Mutations in a nanobody designed against a PadR family regulator

The target is a PadR family transcriptional regulator from unclassified Nocardioides, possibly a single domain of it: MERVSTSLLKVGTALLASPHSVHWGYELSRSTGVRAGTMYPILGRMLDSGWLHDGWEEPGSNGGRPPRRYYRLTEVGIAELTSLLAARSVPRSNGVKSARPQVGRA

The starting nanobody is: QVQLVESGGGLAKPGGSLRLSCVATGTLSSIAAMGWYRQAPGKDRELVAEILSTGFIDYADSVKGRFTISRDDAKNAVYLQMSDLKSEDTAVYYCNIHDFVSTRRGYRIRDYWGQGTRVTVSS

Computed backbone of the complex, before any changes:
């Protein structure tokens, strides 16, 4: 994740408040106060980083409304957001490298 | 095979109250959302209230302050307390559950619907 904005932190905090739940864009926007025009690009970057996976409600069984896109944190996303938020809550001398021990994950 | 059993509908006078209940039976994985929809004659089905597993609640504007949704995850149940009923609340009310499942083809949200319970508000 290249950019860390206040809006990113708000969305990340909401996701981590219920880290194993399904989330929808409308409820994230309302609970965080982050407007859709800002929030959906943030969710897109989290998807691109592998922090979320998404899907759509099945069509034809939604009581006539269009299917909604849903999001859920991945294990990677939980770990990365937890680390990101912890770094922001405590000032440290970690002129922190985003040192990335490249973990060869299999 | 999930079944939703609704109860609590009936006839009420304006200003009255009713409490709808919906209990899900069968194999559910992880209920992501539970809610109530309604359909009046000649109209499209509309959301009344939805409660998410996160605790987030959404109400239709027409029912805010009069209706209260709640859930009991131990019973797989969702409730709608309807107060200050008005004639425009007359409709068939449908319980809806979104279950988040892992399948062999990946993750799905599966919808389940009750058969509906009729609410009639008339003087």
């Amino acid at each position: 994740m290249e950019r860390v904005s206040t809006s990113l932190l708000k969305v990340g905090t909401a996701l981590l408040a219920s880290p194993h739940s399904v989330h929808w864009g409308y409820e994230l926007s309302r609970s965080t106060g982050v407007r859709a025009g800002t929030m959906y690009p943030i969710l897109g970057r989290m998807l691109d980083s592998g922090w979320l996976h998404d899907g759509w409600e099945e069509p034809g069984s939604n009581g006539g409304r269009p299917p909604r896109r849903y999001y859920r944190l991945t294990e990677v996303g939980i770990a990365e957001l937890t680390s990101l938020l912890a770094a922001r809550s405590v000032p440290r001398s970690n002129g922190v490298k985003s040192a990335r021990p490249q973990v060869g994950r299999a | 095979q999930v079944q939703l059993v609704e109860s609590g509908g009936g006839l009420a006078k304006p200003g009255g109250s009713l409490r709808l209940s919906c209990v899900a039976t069968g194999t559910l994985s992880s209920i992501a959302a539970m809610g109530w929809y309604r359909q009046a004659p000649g109209k499209d089905r509309e959301l009344v209230a939805e409660i998410l597993s996160t605790g987030f609640i959404d109400y239709a504007d027409s029912v805010k302050g009069r209706f209260t949704i709640s859930r009991d995850d131990a019973k797989n149940a969702v409730y709608l307390q309807m107060s200050d009923l008005k004639s425009e609340d007359t409709a068939v009310y449908y319980c809806n559950i979104h279950d988040f499942v892992s399948t062999r083809r990946g993750y799905r949200i599966r919808d389940y619907w009750g058969q509906g319970t009729r609410v009639t508000v008339s003087s």

Residues are numbered sequentially along each chain, not by an antibody scheme. The site spans a target loop carrying Val22 and Trp24, a helix carrying Tyr26, Glu27 and Arg30, a strand carrying Tyr70 and Arg72, and a loop around Ser61. All structures and binding outcomes here are computed, and none comes from measurement. Each variant is built from and compared with the working design, initially the starting nanobody. Mutated positions always belong to the binder, and the residues they contact belong to the target.

The first variant combines T54R in CDR2, where threonine rests against target Ser18, with H98N in CDR3, where histidine hydrogen-bonds to target Arg65. It is computed to be strongly unfavorable. No reliable pose emerges, so contacts cannot explain the result, although arginine may be too long for the threonine's place.

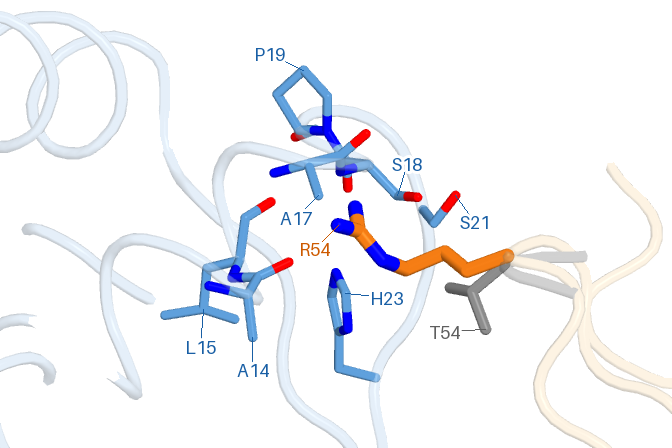
T54R overlaid on the starting pose near target Ser18, Ser21 and His23, with the old side chain gray, the new one orange and target residues blue. The close-ups each come from a single predicted structure, whose polar contacts are dashed; the discussion ignores those that don't recur across predictions.

S53T and T54I alter neighboring CDR2 residues, one grazing target Ser21 and the other meeting Ser18. The calculation strongly disfavors the pair and cannot place the binder with confidence. Added bulk beside the target loop is one possible cause.

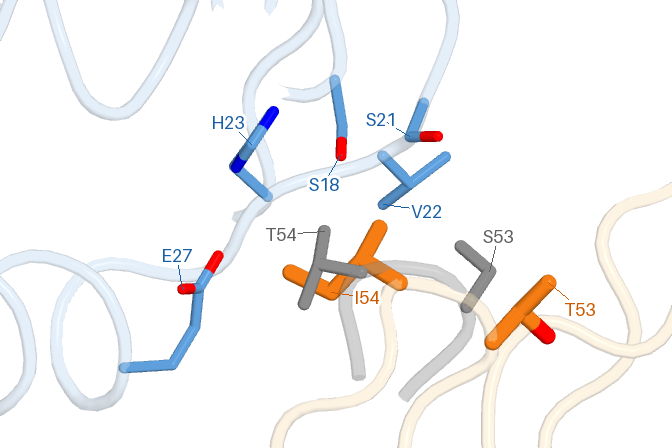
T54I and S53T beside target Ser18, Ser21 and His23.

L52A, D58G and F100L shorten three side chains. Leu52 lies against target Trp24 and Glu27, Asp58 touches Tyr26 and forms a salt bridge with Arg30, and Phe100 contacts Val22, Tyr70 and Arg72. The variant is computed to be highly unfavorable, with no dependable pose. Giving up hydrophobic surface and a charge pair together probably removes too much support.

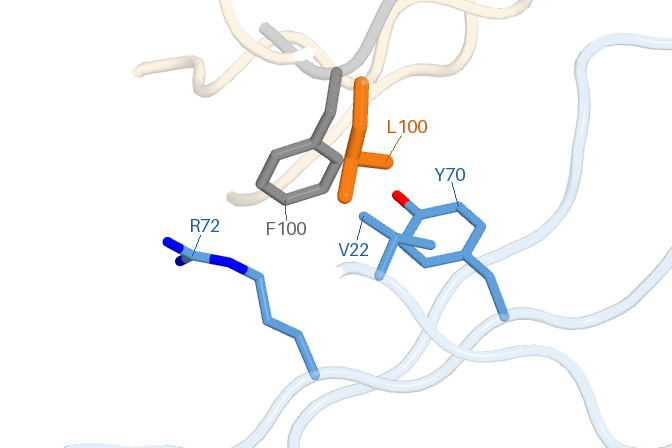
F100L overlaid on the starting pose, with target Val22, Tyr70 and Arg72.

Y107F and D111N both fall in CDR3, where Tyr107 hydrogen-bonds through its backbone to target Tyr70 and Asp111 bonds to Ser61. This pair is favored by the calculation and enters the working design. Phe107 settles among target Val22, His53 to Gly55 and Tyr70 to Arg72, while Asn111 bonds to Glu57 and the Ser61 backbone. Broader ring packing may help, as may removing a negative charge near Glu57.

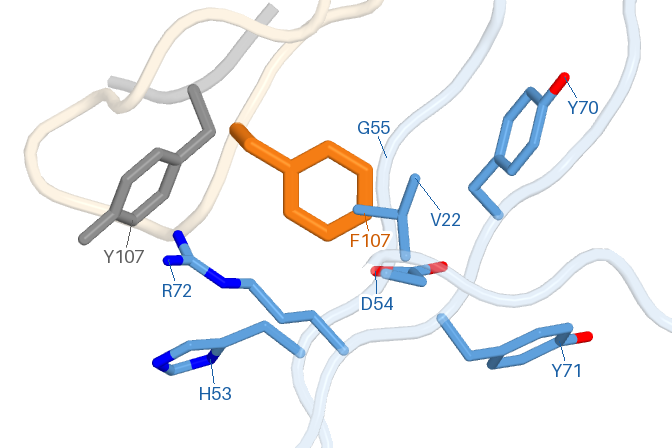
Y107F among target Val22, His53, Tyr70 and Arg72.

A32N, D58N and G106Y change one residue in each CDR. Ala32 now touches target Tyr70, Asp58 only brushes Tyr26 and Arg30, and Gly106 skims His53. The combination is strongly disfavored by the calculation. Its pose is uncertain, though enlarging two very small residues could crowd the interface.

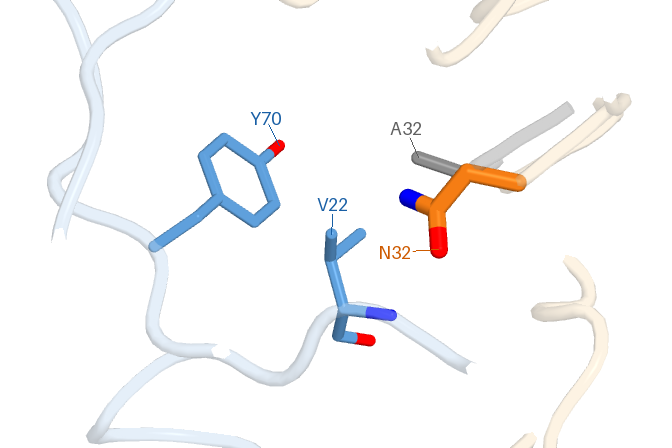
A32N next to target Val22 and Tyr70.

D58S and G106A revisit two of those light contacts, with target Tyr26 and Arg30 and with His53. The result is computed to be unfavorable. Ser58 remains marginal, Ala106 has no stable partner, and binder Thr54 loses its packing against target His23 and Glu27. These changes offer no clear explanation.

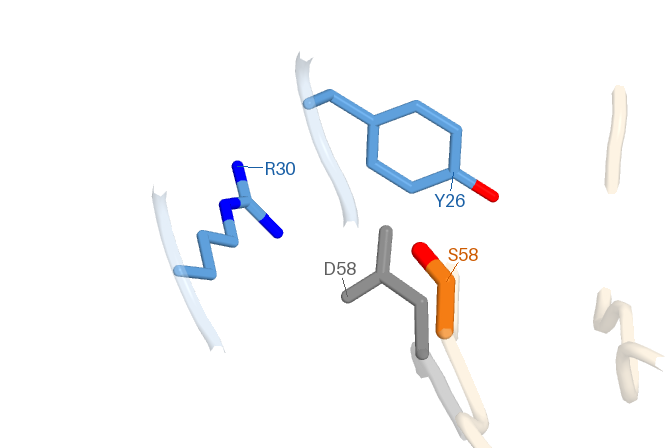
D58S near target Tyr26 and Arg30.

S53A removes a hydroxyl close to target Ser21 and Val22, and H98F replaces a histidine now hydrogen-bonded to Glu57 and Tyr70. The calculation disfavors this variant. Ala53 makes no lasting contact, and Phe98 lies against target Glu57 and Arg65. A large ring unable to hydrogen-bond may suit these charged surroundings poorly.

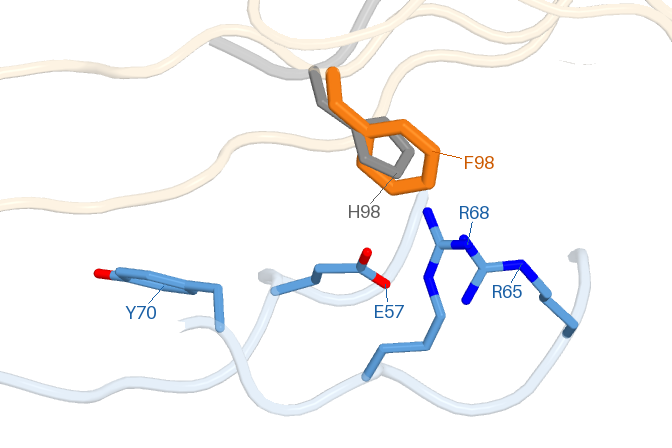
H98F with target Glu57, Arg65, Arg68 and Tyr70.

S53N, T54S and F107V come next. Ser53 lightly touches target Ser21 and Val22, Thr54 contacts Ser18 and His23 and bonds to Glu27, and Phe107 covers the patch around Tyr70. Together they are computed to be strongly unfavorable. Asn53 meets Ser21, Ser54 keeps only the Glu27 bond, and Val107 reaches just Tyr70 and Arg72. Reduced packing at two positions plausibly outweighs the gain.

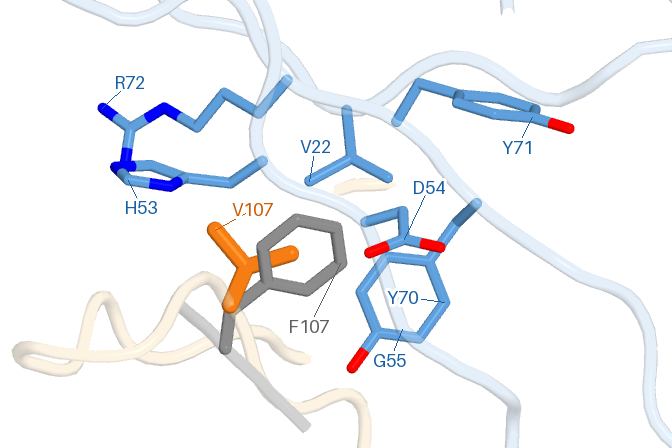
F107V beside target Val22, His53, Tyr70 and Arg72.

L52M and F107L exchange hydrophobic residues, the first on target Trp24 and Glu27 and the second on the Tyr70 patch. They are disfavored by the calculation. Met52 keeps both partners, but Leu107 makes only a backbone hydrogen bond to Tyr70. The missing ring may matter in this pose.

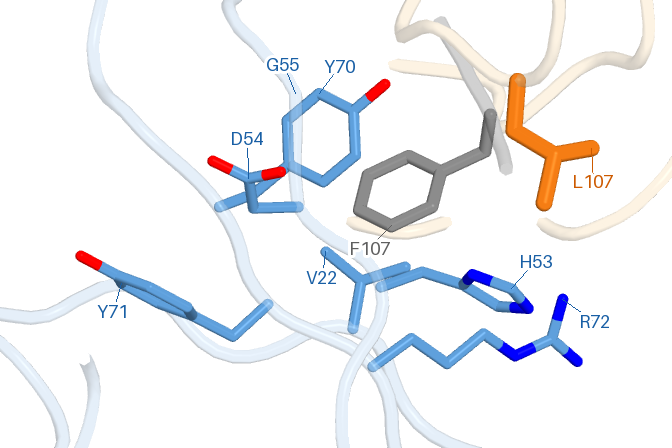
F107L near target Val22, Tyr70 and Arg72.

F107Y restores the original tyrosine at the Tyr70 patch, and N111Y replaces the asparagine bonded to target Glu57 and Ser61. The variant is computed to be favorable and becomes the working design. The pose shifts, leaving Tyr107 only lightly against Tyr70 and Arg72. Tyr111 lies along target Glu58, Gly60 and Ser61 and bonds to the Pro59 backbone, while binder Ala32 returns to Val22 and Trp24. Since the starting design already has Tyr107, the new ring at 111 is the likelier contributor, and broad packing at 107 appears dispensable.

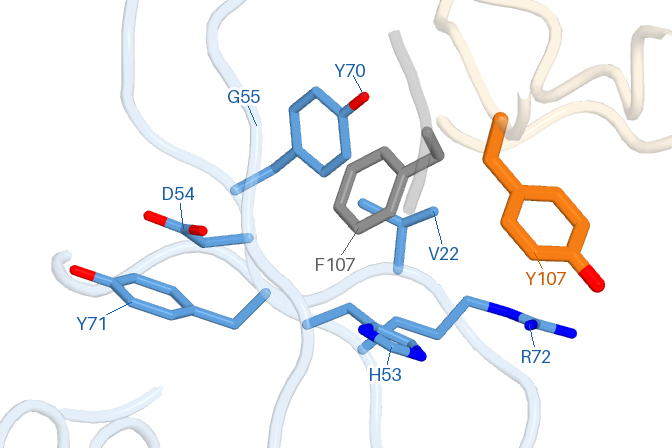
F107Y with target Val22, His53, Tyr70 and Arg72.

A32S adds a hydroxyl to the alanine on target Val22 and Trp24, and R108M neutralizes an arginine that grazes Glu58 and Tyr70. The calculation strongly disfavors them. Met108 stays peripheral, while Ser32 keeps Val22 but loses Trp24. A polar group may fit this hydrophobic spot poorly.

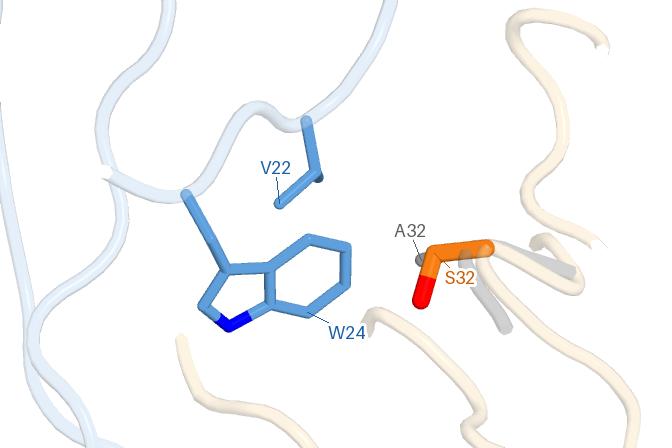
A32S against target Val22 and Trp24.

R104G removes an arginine with no stable target contact, and R108M again replaces the one near Glu58 and Tyr70. This pairing is computed to be unfavorable. Neither position changes partners, although binder Tyr111 loses contact with target Glu58. Losing positive charge near that glutamate could contribute, but the contacts explain little.

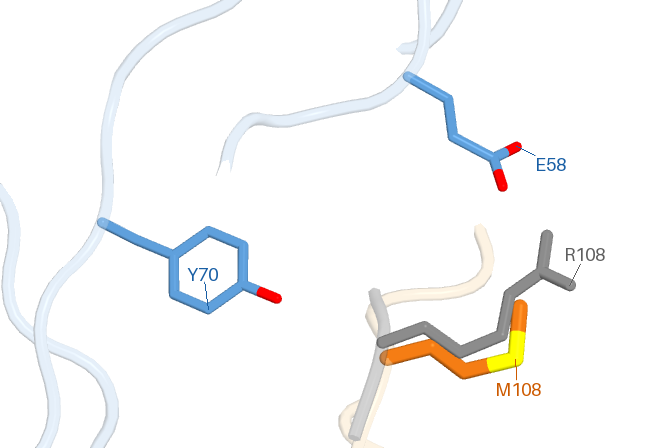
R108M near target Glu58 and Tyr70.

A32T and L52N put polar groups at two residues that touch target Trp24, while D58E lengthens the acid paired with Arg30. The set is heavily disfavored by the calculation and yields no trustworthy pose. Disturbed hydrophobic packing around the tryptophan is a reasonable guess.

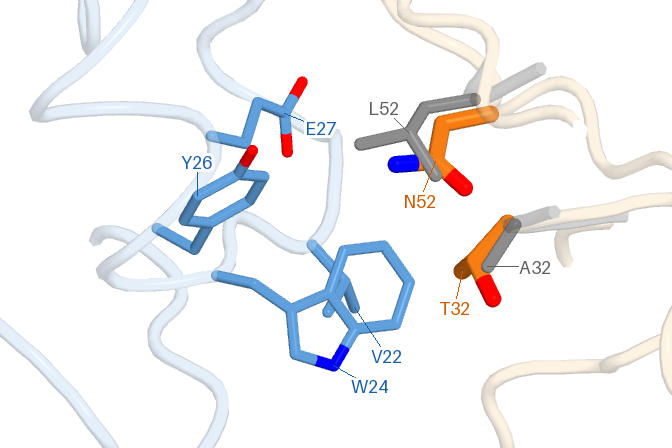
L52N and A32T around target Val22, Trp24, Tyr26 and Glu27.

A32S, at the Val22 and Trp24 contact, is next paired with I57L, at a CDR2 position with no regular target partner. The outcome is computed to be strongly unfavorable. Leu57 just reaches target Arg30, and Ser32 again loses Trp24. The repeated loss points toward the serine, though it is never tested alone.

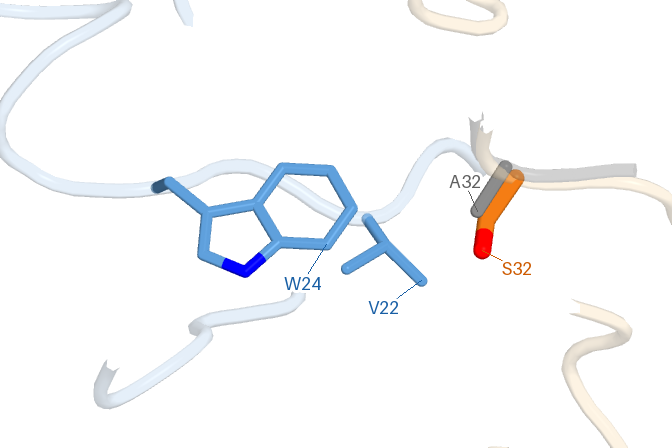
A32S beside target Val22 and Trp24.

H98A truncates the histidine that now touches target Ser61 and bonds to its backbone. It comes with R104G, away from the target, and R108M, near Glu58 and Tyr70. The calculation favors this variant, and all three mutations join the working design. Ala98 grazes Trp24, Gly104 stays free and Met108 rests on Glu58. Binder Phe100 gains contact with target Tyr70, Tyr107 regains its backbone bond to that residue, and Ile109 reaches Val22. Because the two arginine mutations are disfavored without it, H98A makes the difference in this background, perhaps by giving CDR3 room to settle.

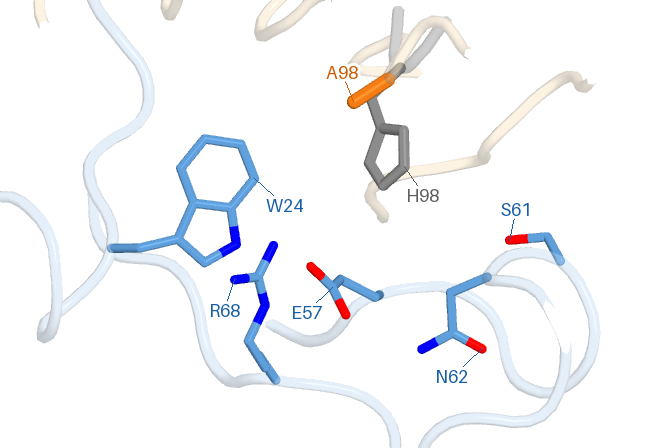
H98A among target Trp24, Glu57, Ser61 and Arg68.

T54L and F56W enlarge two CDR2 residues. Thr54 touches target Ser18 and bonds to Glu27, and Phe56 lies on Glu27 and Arg30. The pair is computed to be highly unfavorable. Leu54 contacts Ala14, His23 and Glu27, bonding only through its backbone, and Trp56 keeps just Arg30. Binder Ile109 also loses a backbone bond to target Trp56, suggesting that the bulk displaces the binder.

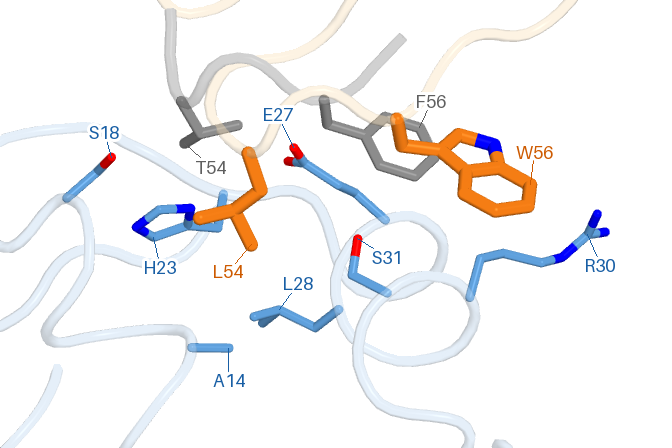
T54L and F56W near target Ser18, His23, Glu27 and Arg30.

I109K and R110K introduce adjacent lysines into CDR3. Ile109 contacts target Val22, Trp24, Glu57 and Tyr70 and pairs with the backbone of Trp56 and Glu58, while Arg110 forms a salt bridge with Glu58. The calculation strongly disfavors the change and finds no convincing pose. Placing a charge in the largely hydrophobic pocket at 109 is the more obvious suspect.

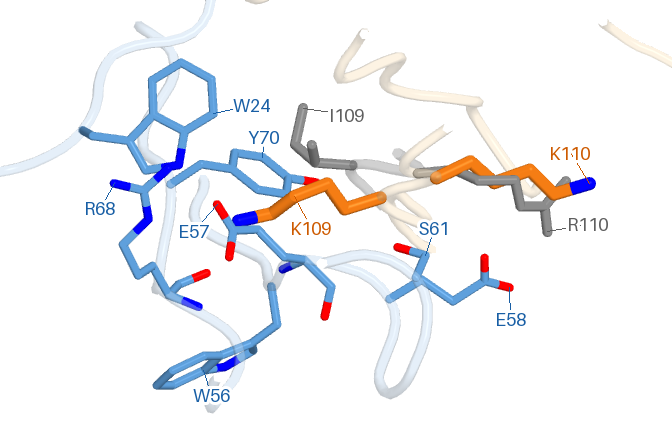
I109K and R110K overlaid on the working design's pose, with target Trp24, Glu57, Glu58 and Tyr70.

D58N neutralizes the partner of target Arg30, and I109F puts a ring into the pocket by Trp24 and Tyr70. The variant is computed to be unfavorable. Asn58 makes a hydrogen bond in place of the salt bridge, and Phe109 keeps the packing but loses the backbone pairing. Either loss could be responsible.

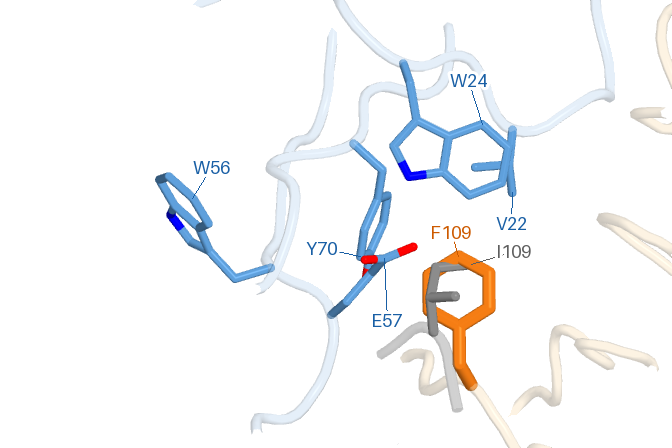
I109F among target Val22, Trp24, Trp56, Glu57 and Tyr70.

F56N and Y107V remove two rings, one lying on target Glu27 and Arg30 and the other on a residue whose backbone bonds to Tyr70. They are disfavored by the calculation. Val107 keeps that bond, but Asn56 only skims Glu27 and Ser31, and binder Ala32, Ala33 and Leu52 all lose Trp24. The phenylalanine may help hold this face against the target.

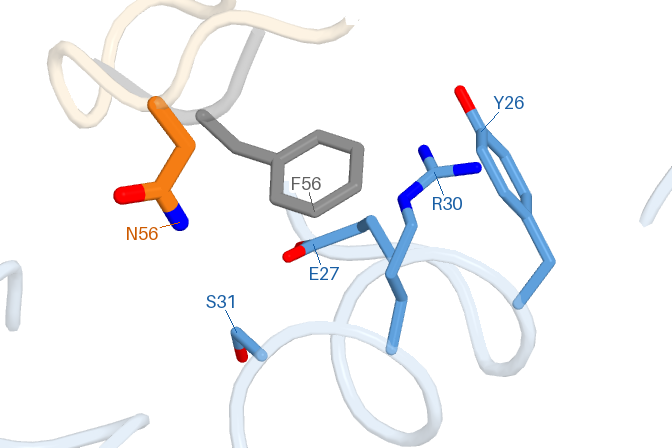
F56N beside target Tyr26, Glu27, Arg30 and Ser31.

The best design overall carries H98A, R104G, R108M and D111Y. It is computed to be far more favorable than the start, and its predicted interface is confident.

Its sequence is: QVQLVESGGGLAKPGGSLRLSCVATGTLSSIAAMGWYRQAPGKDRELVAEILSTGFIDYADSVKGRFTISRDDAKNAVYLQMSDLKSEDTAVYYCNIADFVSTGRGYMIRYYWGQGTRVTVSS

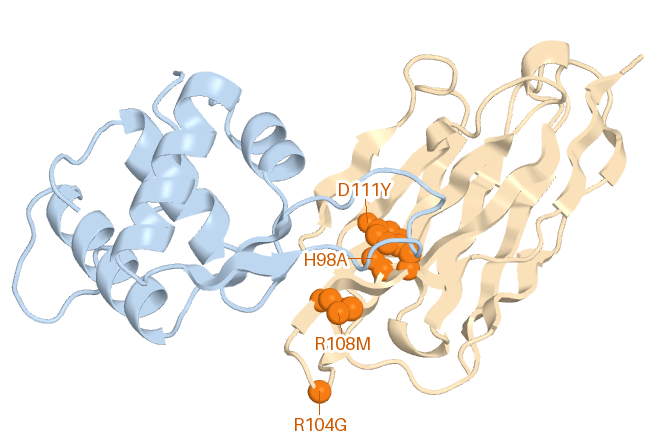
The whole final complex, with the target pale blue, the binder pale orange and side chains that differ from the start as orange spheres.

The predictions favor a compact hydrophobic surface around target Val22, Trp24 and Tyr70, supplied by binder Ala32, Ala33, Leu52, Phe100 and Ile109. Along the target helix they favor a small hydrogen-bonding threonine at binder position 54 for Glu27, a phenylalanine at 56, and an aspartate at 58 for Arg30. In CDR3, Ile109 pairs with the target backbone, Arg110 meets Glu58, and a small residue at 98 accompanies a tyrosine at 111 that bonds to target Glu57 and Arg68. Framework Trp113 covers target Ser61 to Gly63.

The predictions argue against polar groups at binder position 32, extra bulk at 54 and 56, removal of the ring at 56 or the acid at 58, and a charged or aromatic residue at 109. Because every variant changes several residues at once, these single-position preferences remain inferences.